The surface that this nanobody covered on its target, a rhodanese-like domain-containing protein from Acidimicrobiales, consisted of the side of a helix, the end of another and the neighbouring loops. It offered mostly alanine, leucine and proline side chains, with polar and charged groups among them. All structures and binding outcomes described here were predicted by computation, and none was an experimental finding.

Target sequence: MGQADRRRTTVAELLAEARRGLRRFGPEELAAALNAGPGTDPVPGSDARPLVIDIRDRDDRERTGMIPGSVSIPLLVLEWRCDPTAGHSHPAVQSLDQPLVTVCNEGYTSSFAAASLKRLGFEQAADLEGGVGGWGAAGLPLVQPSPPA

Starting nanobody: QVQLVESGGGLVQPGGSLRLSCAASGFTGNVVYMAWFRQAPGKEREGVSWLIFYNGEPTYVDSVKDRFTISRHNANNTVYLQMNMLKPEDTAIYYCAALEIVFEDGRAKLEDYWGQGTQVTVSS

Predicted complex (target, then binder):
Amino acid sequence: MGQADRRRTTVAELLAEARRGLRRFGPEELAAALNAGPGTDPVPGSDARPLVIDIRDRDDRERTGMIPGSVSIPLLVLEWRCDPTAGHSHPAVQSLDQPLVTVCNEGYTSSFAAASLKRLGFEQAADLEGGVGGWGAAGLPLVQPSPPA
Amino acid sequence: QVQLVESGGGLVQPGGSLRLSCAASGFTGNVVYMAWFRQAPGKEREGVSWLIFYNGEPTYVDSVKDRFTISRHNANNTVYLQMNMLKPEDTAIYYCAALEIVFEDGRAKLEDYWGQGTQVTVSS
Repeated sequence: MGQADRRRTTVAELLAEARRGLRRFGPEELAAALNAGPGTDPVPGSDARPLVIDIRDRDDRERTGMIPGSVSIPLLVLEWRCDPTAGHSHPAVQSLDQPLVTVCNEGYTSSFAAASLKRLGFEQAADLEGGVGGWGAAGLPLVQPSPPA
Repeated sequence: QVQLVESGGGLVQPGGSLRLSCAASGFTGNVVYMAWFRQAPGKEREGVSWLIFYNGEPTYVDSVKDRFTISRHNANNTVYLQMNMLKPEDTAIYYCAALEIVFEDGRAKLEDYWGQGTQVTVSS
């Protein structure tokens, strides 16, 4: 007599659910969005230019560098630092209409993060396919993080 | 066609300064960065400094931070590298590089370009 078969969600199914309806940028596409509209861009932090949120820990950020212009909000505190009602919003997270792009090392955990931000009302939340690794492999620039003040 | 032309290299004593220039022309799309790379004898080519065009951010490898300054001409795609407090280990061929986003069939595509290089030699 084997174990009773039971219904459950696999990690692959969780990931597919997170990605359903989720905007996912390729590296070249994200670079184009960051470079969109010289001199005609909306106010910084608007829905025309995404804010890249690096959700990795300090060791990963120091090892690889970060996408230029990105902000660090570690995964463990992401929702608290983005939700405007929590009282701890990151200064760069300014509007529910803002396109937020979460990034991790390889583009898996960032999909869960982006889906969580959509549930908070960030309807334009997205992630980066292939993560920081894919960004670097495409030849796009990475910069060392600034030390904390 | 994109052309990158470096100038300003030469021979200088330790502690001296040089200013490299890269005159760029022919871009048809958006520039992601212009940058300086260098290759010392027997070593792999390495990045030195980047100027990120979409946010104006300069960045530097640690070995040149606070000694080198990358900047851009106000009116064109000329980029400079001001090199101060030069050391013998800065001896290398310095290359200008650029990364451009072009659109092909509605898809963003990256194109990279390189200059021919300019020699910098730091010795007494």

Residues were numbered sequentially along each chain, without an antibody numbering scheme. Of the binder's three recognition loops, CDR1 and CDR2 lay around target Asn35, Pro68 and Pro141, while CDR3 followed the helix from Glu28 to Asn35 and reached Leu140. Each design was made from the best so far, the incumbent, and compared with it.

The first design carried P58A, at a CDR2 proline with no steady target contact. It scored above the starting nanobody and became the incumbent. Ala58 made no lasting contact either, so the contacts did not explain the gain, though removing proline's backbone constraint may have let the loop settle.

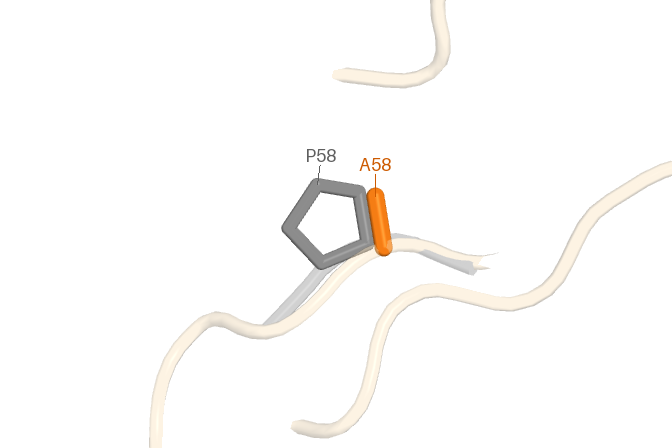
P58A is shown with the old side chain in gray and the new in orange; target residues, blue in other close-ups, are too distant to appear. Each close-up shows one of several predicted models, with close polar atoms joined by dashes; some don't hold up in repeat predictions, and the text doesn't count them.

Y54L changed a CDR2 tyrosine that lay against target Leu34, Asn35 and Pro68. Tyr54 also hydrogen-bonded to the backbone of Pro68 and, through its own backbone, to target Arg49. The design was a far poorer predicted binder. It could not be placed confidently on the target, perhaps because leucine, although hydrophobic, lacks both the flat ring and the hydroxyl.

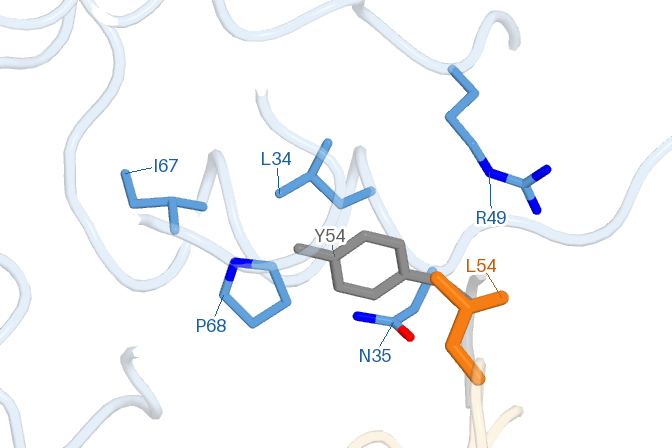
Y54L is shown with target Leu34, Asn35, Arg49, Ile67 and Pro68.

The next design combined V32T in CDR1, where valine touched target Pro141, with A108L in CDR3, where alanine touched target Glu28. It scored far below the incumbent, and no reliable binding arrangement emerged. A hydroxyl in a nonpolar contact or crowding by the larger leucine could have been responsible, but the effects were not separated.

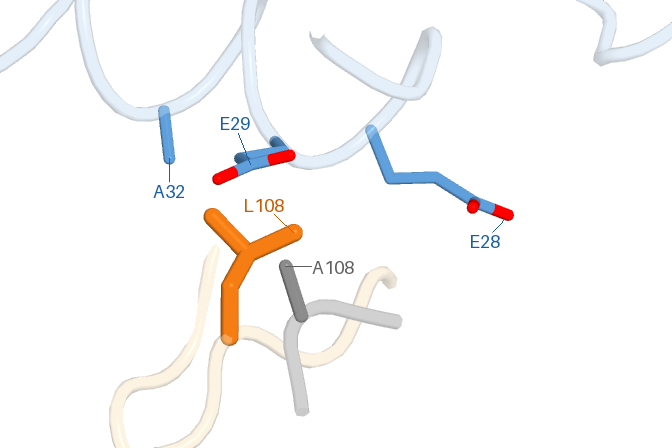
A108L appears beside target Glu28, Glu29 and Ala32.

Y33P replaced a CDR1 tyrosine that rested on target Pro141. The result was expected to be a much weaker binder, and its position on the target was uncertain. Proline removed an aromatic face and restricted the backbone, so both packing and loop shape may have suffered.

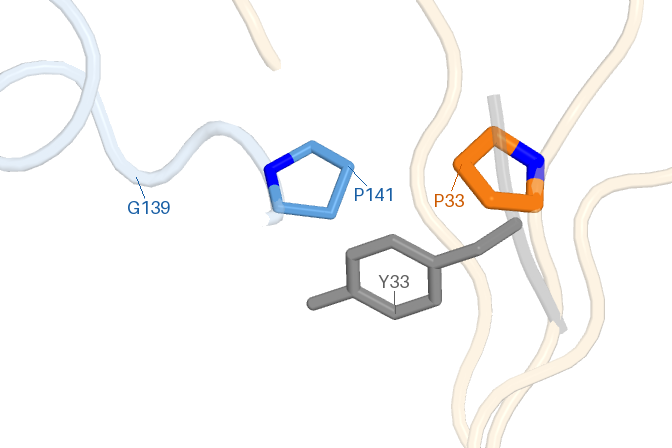
Y33P, laid onto the earlier design's pose, is shown with target Gly139 and Pro141.

Y54F and N55Y were made together in CDR2, changing the tyrosine beside target Leu34, Asn35 and Pro68 and an asparagine that only grazed target Pro68 and Gly69. This pair scored far below the incumbent and yielded no dependable model of the complex. Phenylalanine lacks the hydroxyl for bonding to the Pro68 backbone, but the new bulk at binder position 55 was an equally possible cause.

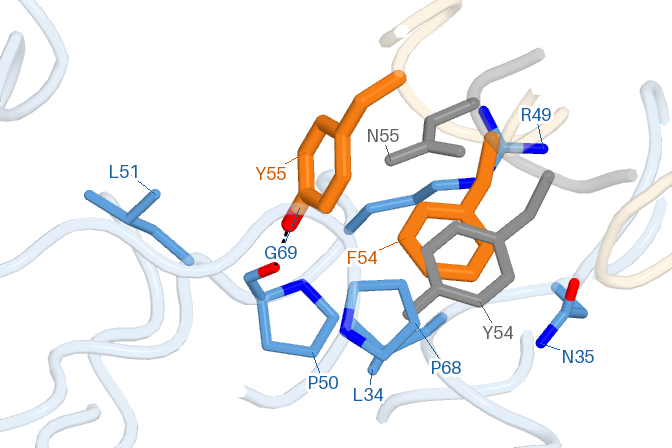
Y54F and N55Y are shown among target residues including Leu34, Asn35, Arg49, Pro68 and Gly69.

Y54D put aspartate in place of the same tyrosine, whose backbone bonded to target Arg49. Predicted binding was far poorer, with no convincing placement. Any attraction to the arginine apparently could not repay the loss of the ring and the cost of bringing a charge near target Leu34 and Pro68.

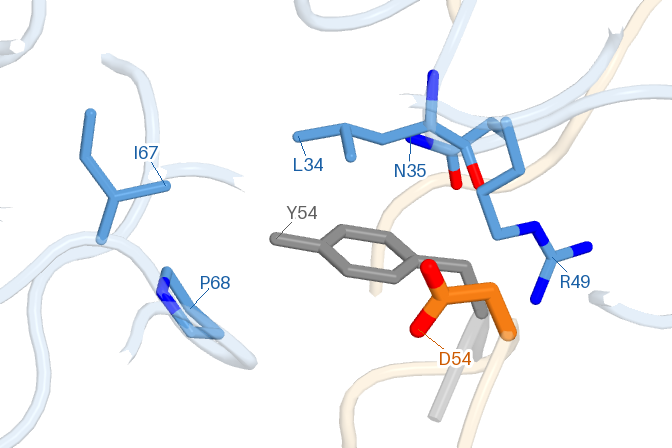
Y54D is overlaid on the earlier design's pose, with target Leu34, Asn35, Arg49, Ile67 and Pro68.

Another CDR2 design joined Y54Q, again at the contact with target Leu34, Asn35 and Pro68, to T59I, where threonine lay against target Val143. It was expected to bind much more weakly, and its orientation was unresolved. Glutamine can form hydrogen bonds but has no ring for packing, a plausible explanation, although Ile59 may also have contributed.

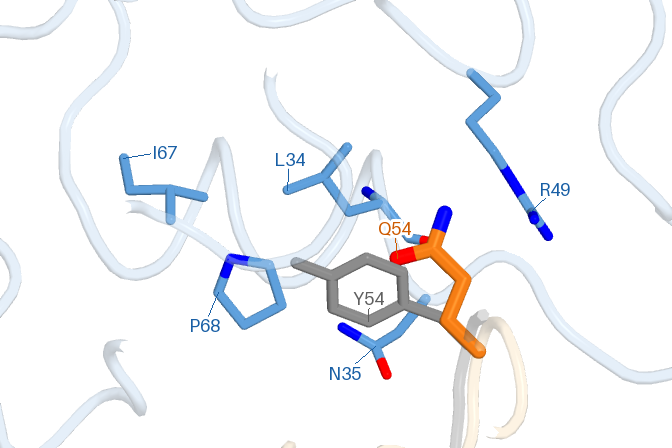
Y54Q is overlaid on the earlier design's pose, near target Leu34, Asn35, Arg49, Ile67 and Pro68.

I52V shortened a CDR2 isoleucine that touched both Pro68 and Pro141 of the target. The design scored far below the incumbent and could not be positioned with confidence. Valine is only one carbon smaller, which suggested that bridging these prolines depended on isoleucine's full reach.

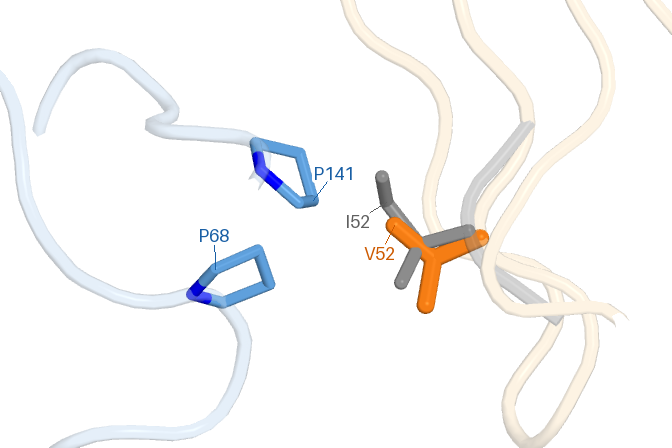
I52V, laid onto the earlier design's pose, appears with target Pro68 and Pro141.

In CDR3, F103Y altered a phenylalanine that brushed target Ala32, and the accompanying R107K an arginine with no steady target contact. This design was a better predicted binder, and both mutations joined P58A in the incumbent. Tyr103 still only brushed Ala32, and Lys107 found no lasting partner. The contacts thus offered no explanation, and neither mutation could be credited alone.

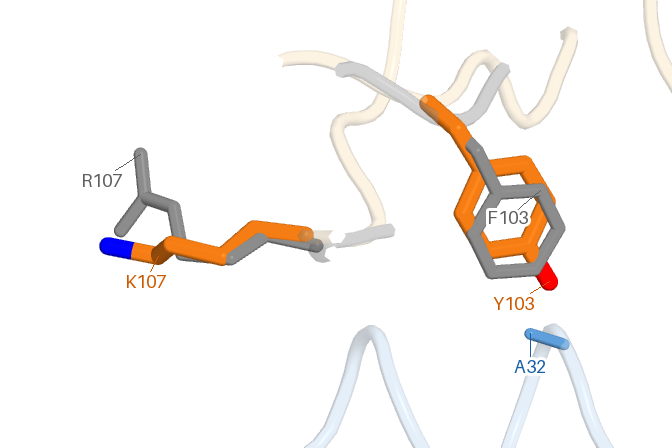
F103Y and R107K are shown with target Ala32.

Y103G then removed that tyrosine's side chain, with its light touch on target Ala32. The design scored far below the new incumbent. Gly103 made no steady contact, binder Ala108 lost target Glu28, and binder Leu110 lost target Ala138, although binder Glu57 gained a hydrogen bond to the backbone of target Gly69. These distant changes suggested that an aromatic residue here supported the shape of CDR3, whereas flexible glycine loosened it.

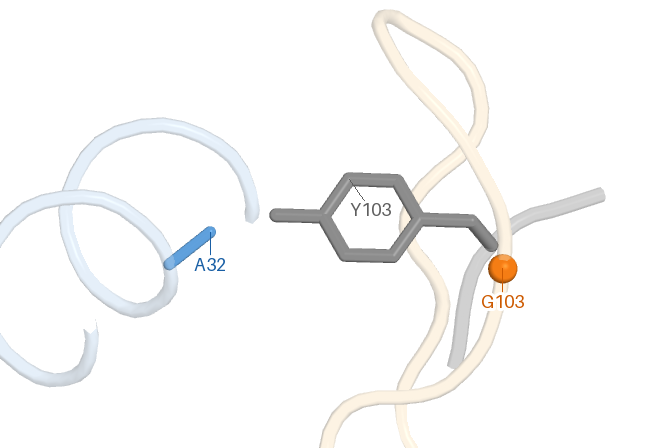
Y103G is shown beside target Ala32.

A108P placed proline in CDR3 where alanine had touched target Glu28. Expected to be a stronger binder, this design became the incumbent. Pro108 kept that contact and also reached target Glu29 and Ala32, while the backbone bond from binder Tyr54 to target Arg49, which had lapsed along the way, reappeared. The compact ring probably fitted the helix surface while stiffening the loop.

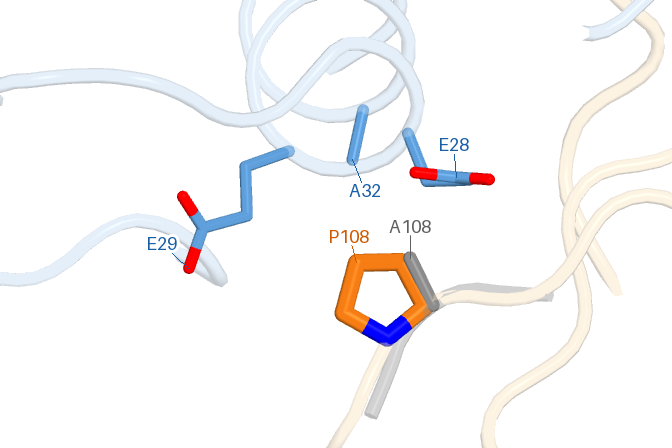
A108P is shown with target Glu28, Glu29 and Ala32.

L110I exchanged a CDR3 leucine, which lay against target Glu28, Ala138 and Leu140, for its isomer. A far poorer predicted binder resulted. Ile110 retained Glu28 and Leu140 but lost Ala138, so moving the branch closer to the backbone seemed to spoil the fit even at equal size.

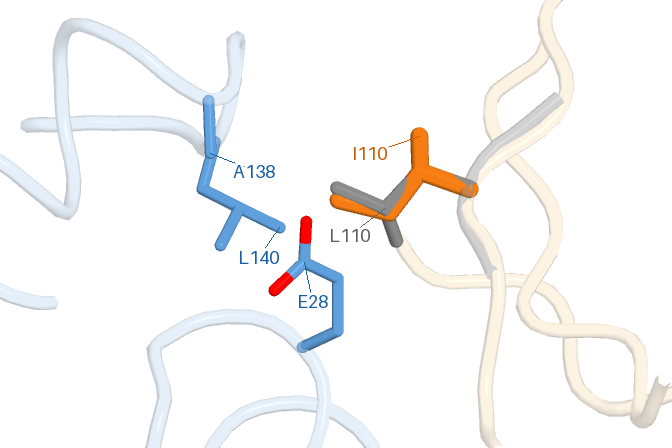
L110I appears with target Glu28, Ala138 and Leu140.

L99S changed another CDR3 leucine that touched target Leu140. It scored far below the incumbent. Ser99 made no lasting contact, and binder Val32, Tyr54 and Ile101 lost their respective links to target Pro141, Arg49 and Asn35. Binder Tyr33 gained a hydrogen bond to the backbone of target Gly139, and binder Trp50 met Pro141, but these did not compensate. Leu99 probably helped to seat the wider interface.

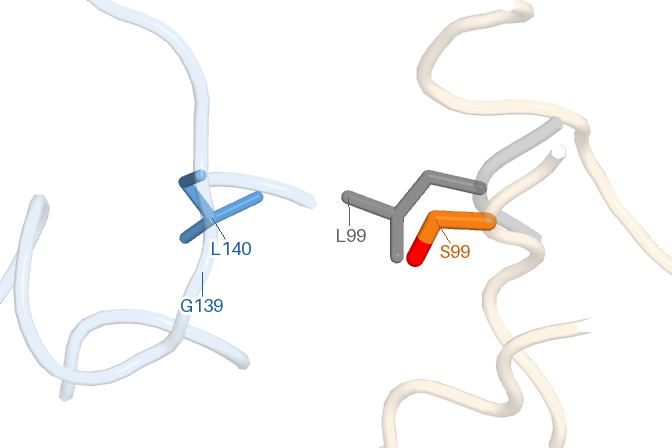
L99S is shown with target Gly139 and Leu140.

N30D altered a CDR1 asparagine that rested against target Asn35 and hydrogen-bonded to its backbone. The design scored about level with the incumbent, which was retained. Asp30 kept the packing without the hydrogen bond, suggesting that this bond added little.

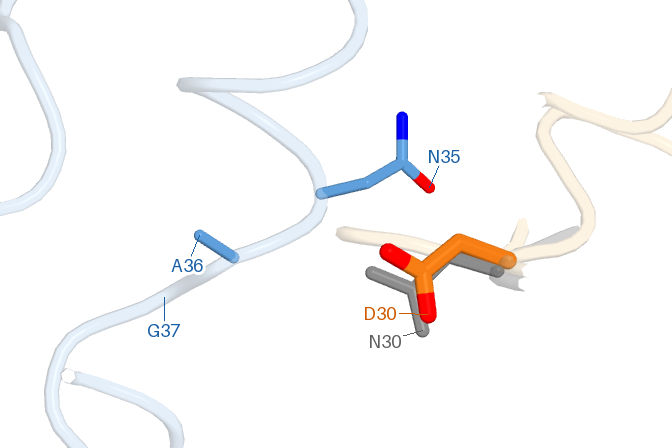
N30D is shown near target Asn35, Ala36 and Gly37.

I101T and P108V were paired in CDR3, where isoleucine covered target Ala31, Ala32 and Asn35, and proline covered target Glu28, Glu29 and Ala32. The design was expected to be a much weaker binder. Thr101 no longer reached Asn35, Val108 lost Glu29, and binder Tyr54 lost its bond to target Arg49. Thinner coverage of the helix was a likely cause, though the share of each mutation remained unknown.

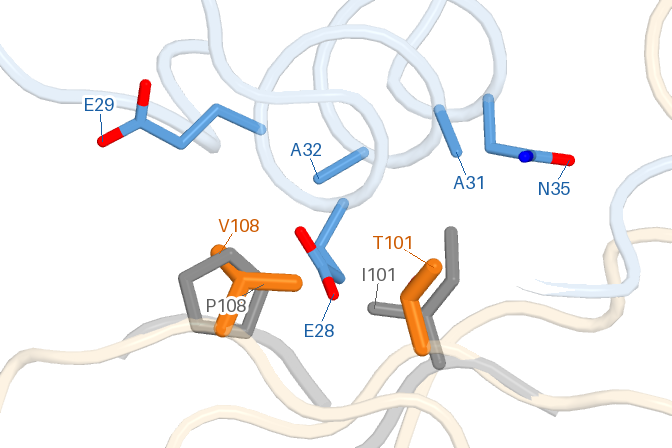
I101T and P108V are shown with target Glu28, Glu29, Ala31, Ala32 and Asn35.

The best design overall carried P58A, F103Y, R107K and A108P. It scored far above the starting nanobody, and its interface was predicted with confidence.

Final nanobody: QVQLVESGGGLVQPGGSLRLSCAASGFTGNVVYMAWFRQAPGKEREGVSWLIFYNGEATYVDSVKDRFTISRHNANNTVYLQMNMLKPEDTAIYYCAALEIVYEDGKPKLEDYWGQGTQVTVSS

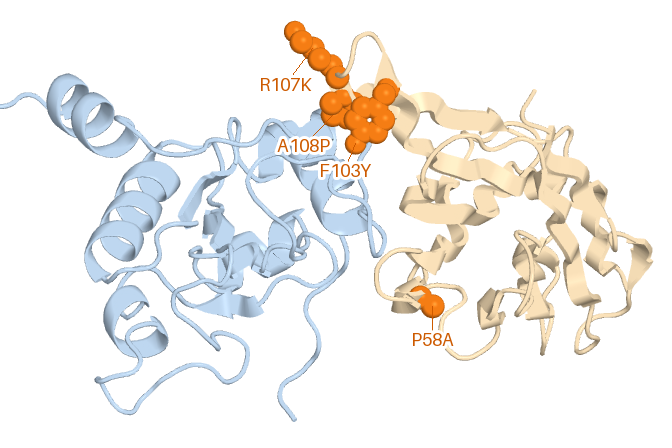
The final complex is shown with the target in pale blue, the binder in pale orange and the side chains that differ from the start as orange spheres.

Against this target, the predictions favored closely fitted nonpolar and aromatic side chains. Binder Val32 and Tyr33 met target Pro141, binder Ile52 spanned target Pro68 and Pro141, and binder Tyr54 supplied a ring and a hydroxyl beside Pro68. In CDR3, the preferred arrangement set Ile101 and a compact Pro108 on the target helix, with leucines at binder positions 99 and 110 against target Leu140. Away from the main contacts, the predictions favored alanine over proline at binder position 58 and an aromatic residue at 103, while position 30 accepted asparagine or aspartate. They argued against replacing Tyr54, shortening Ile52, rebranching Leu110, making position 99 small and polar, or introducing proline at 33 or glycine at 103.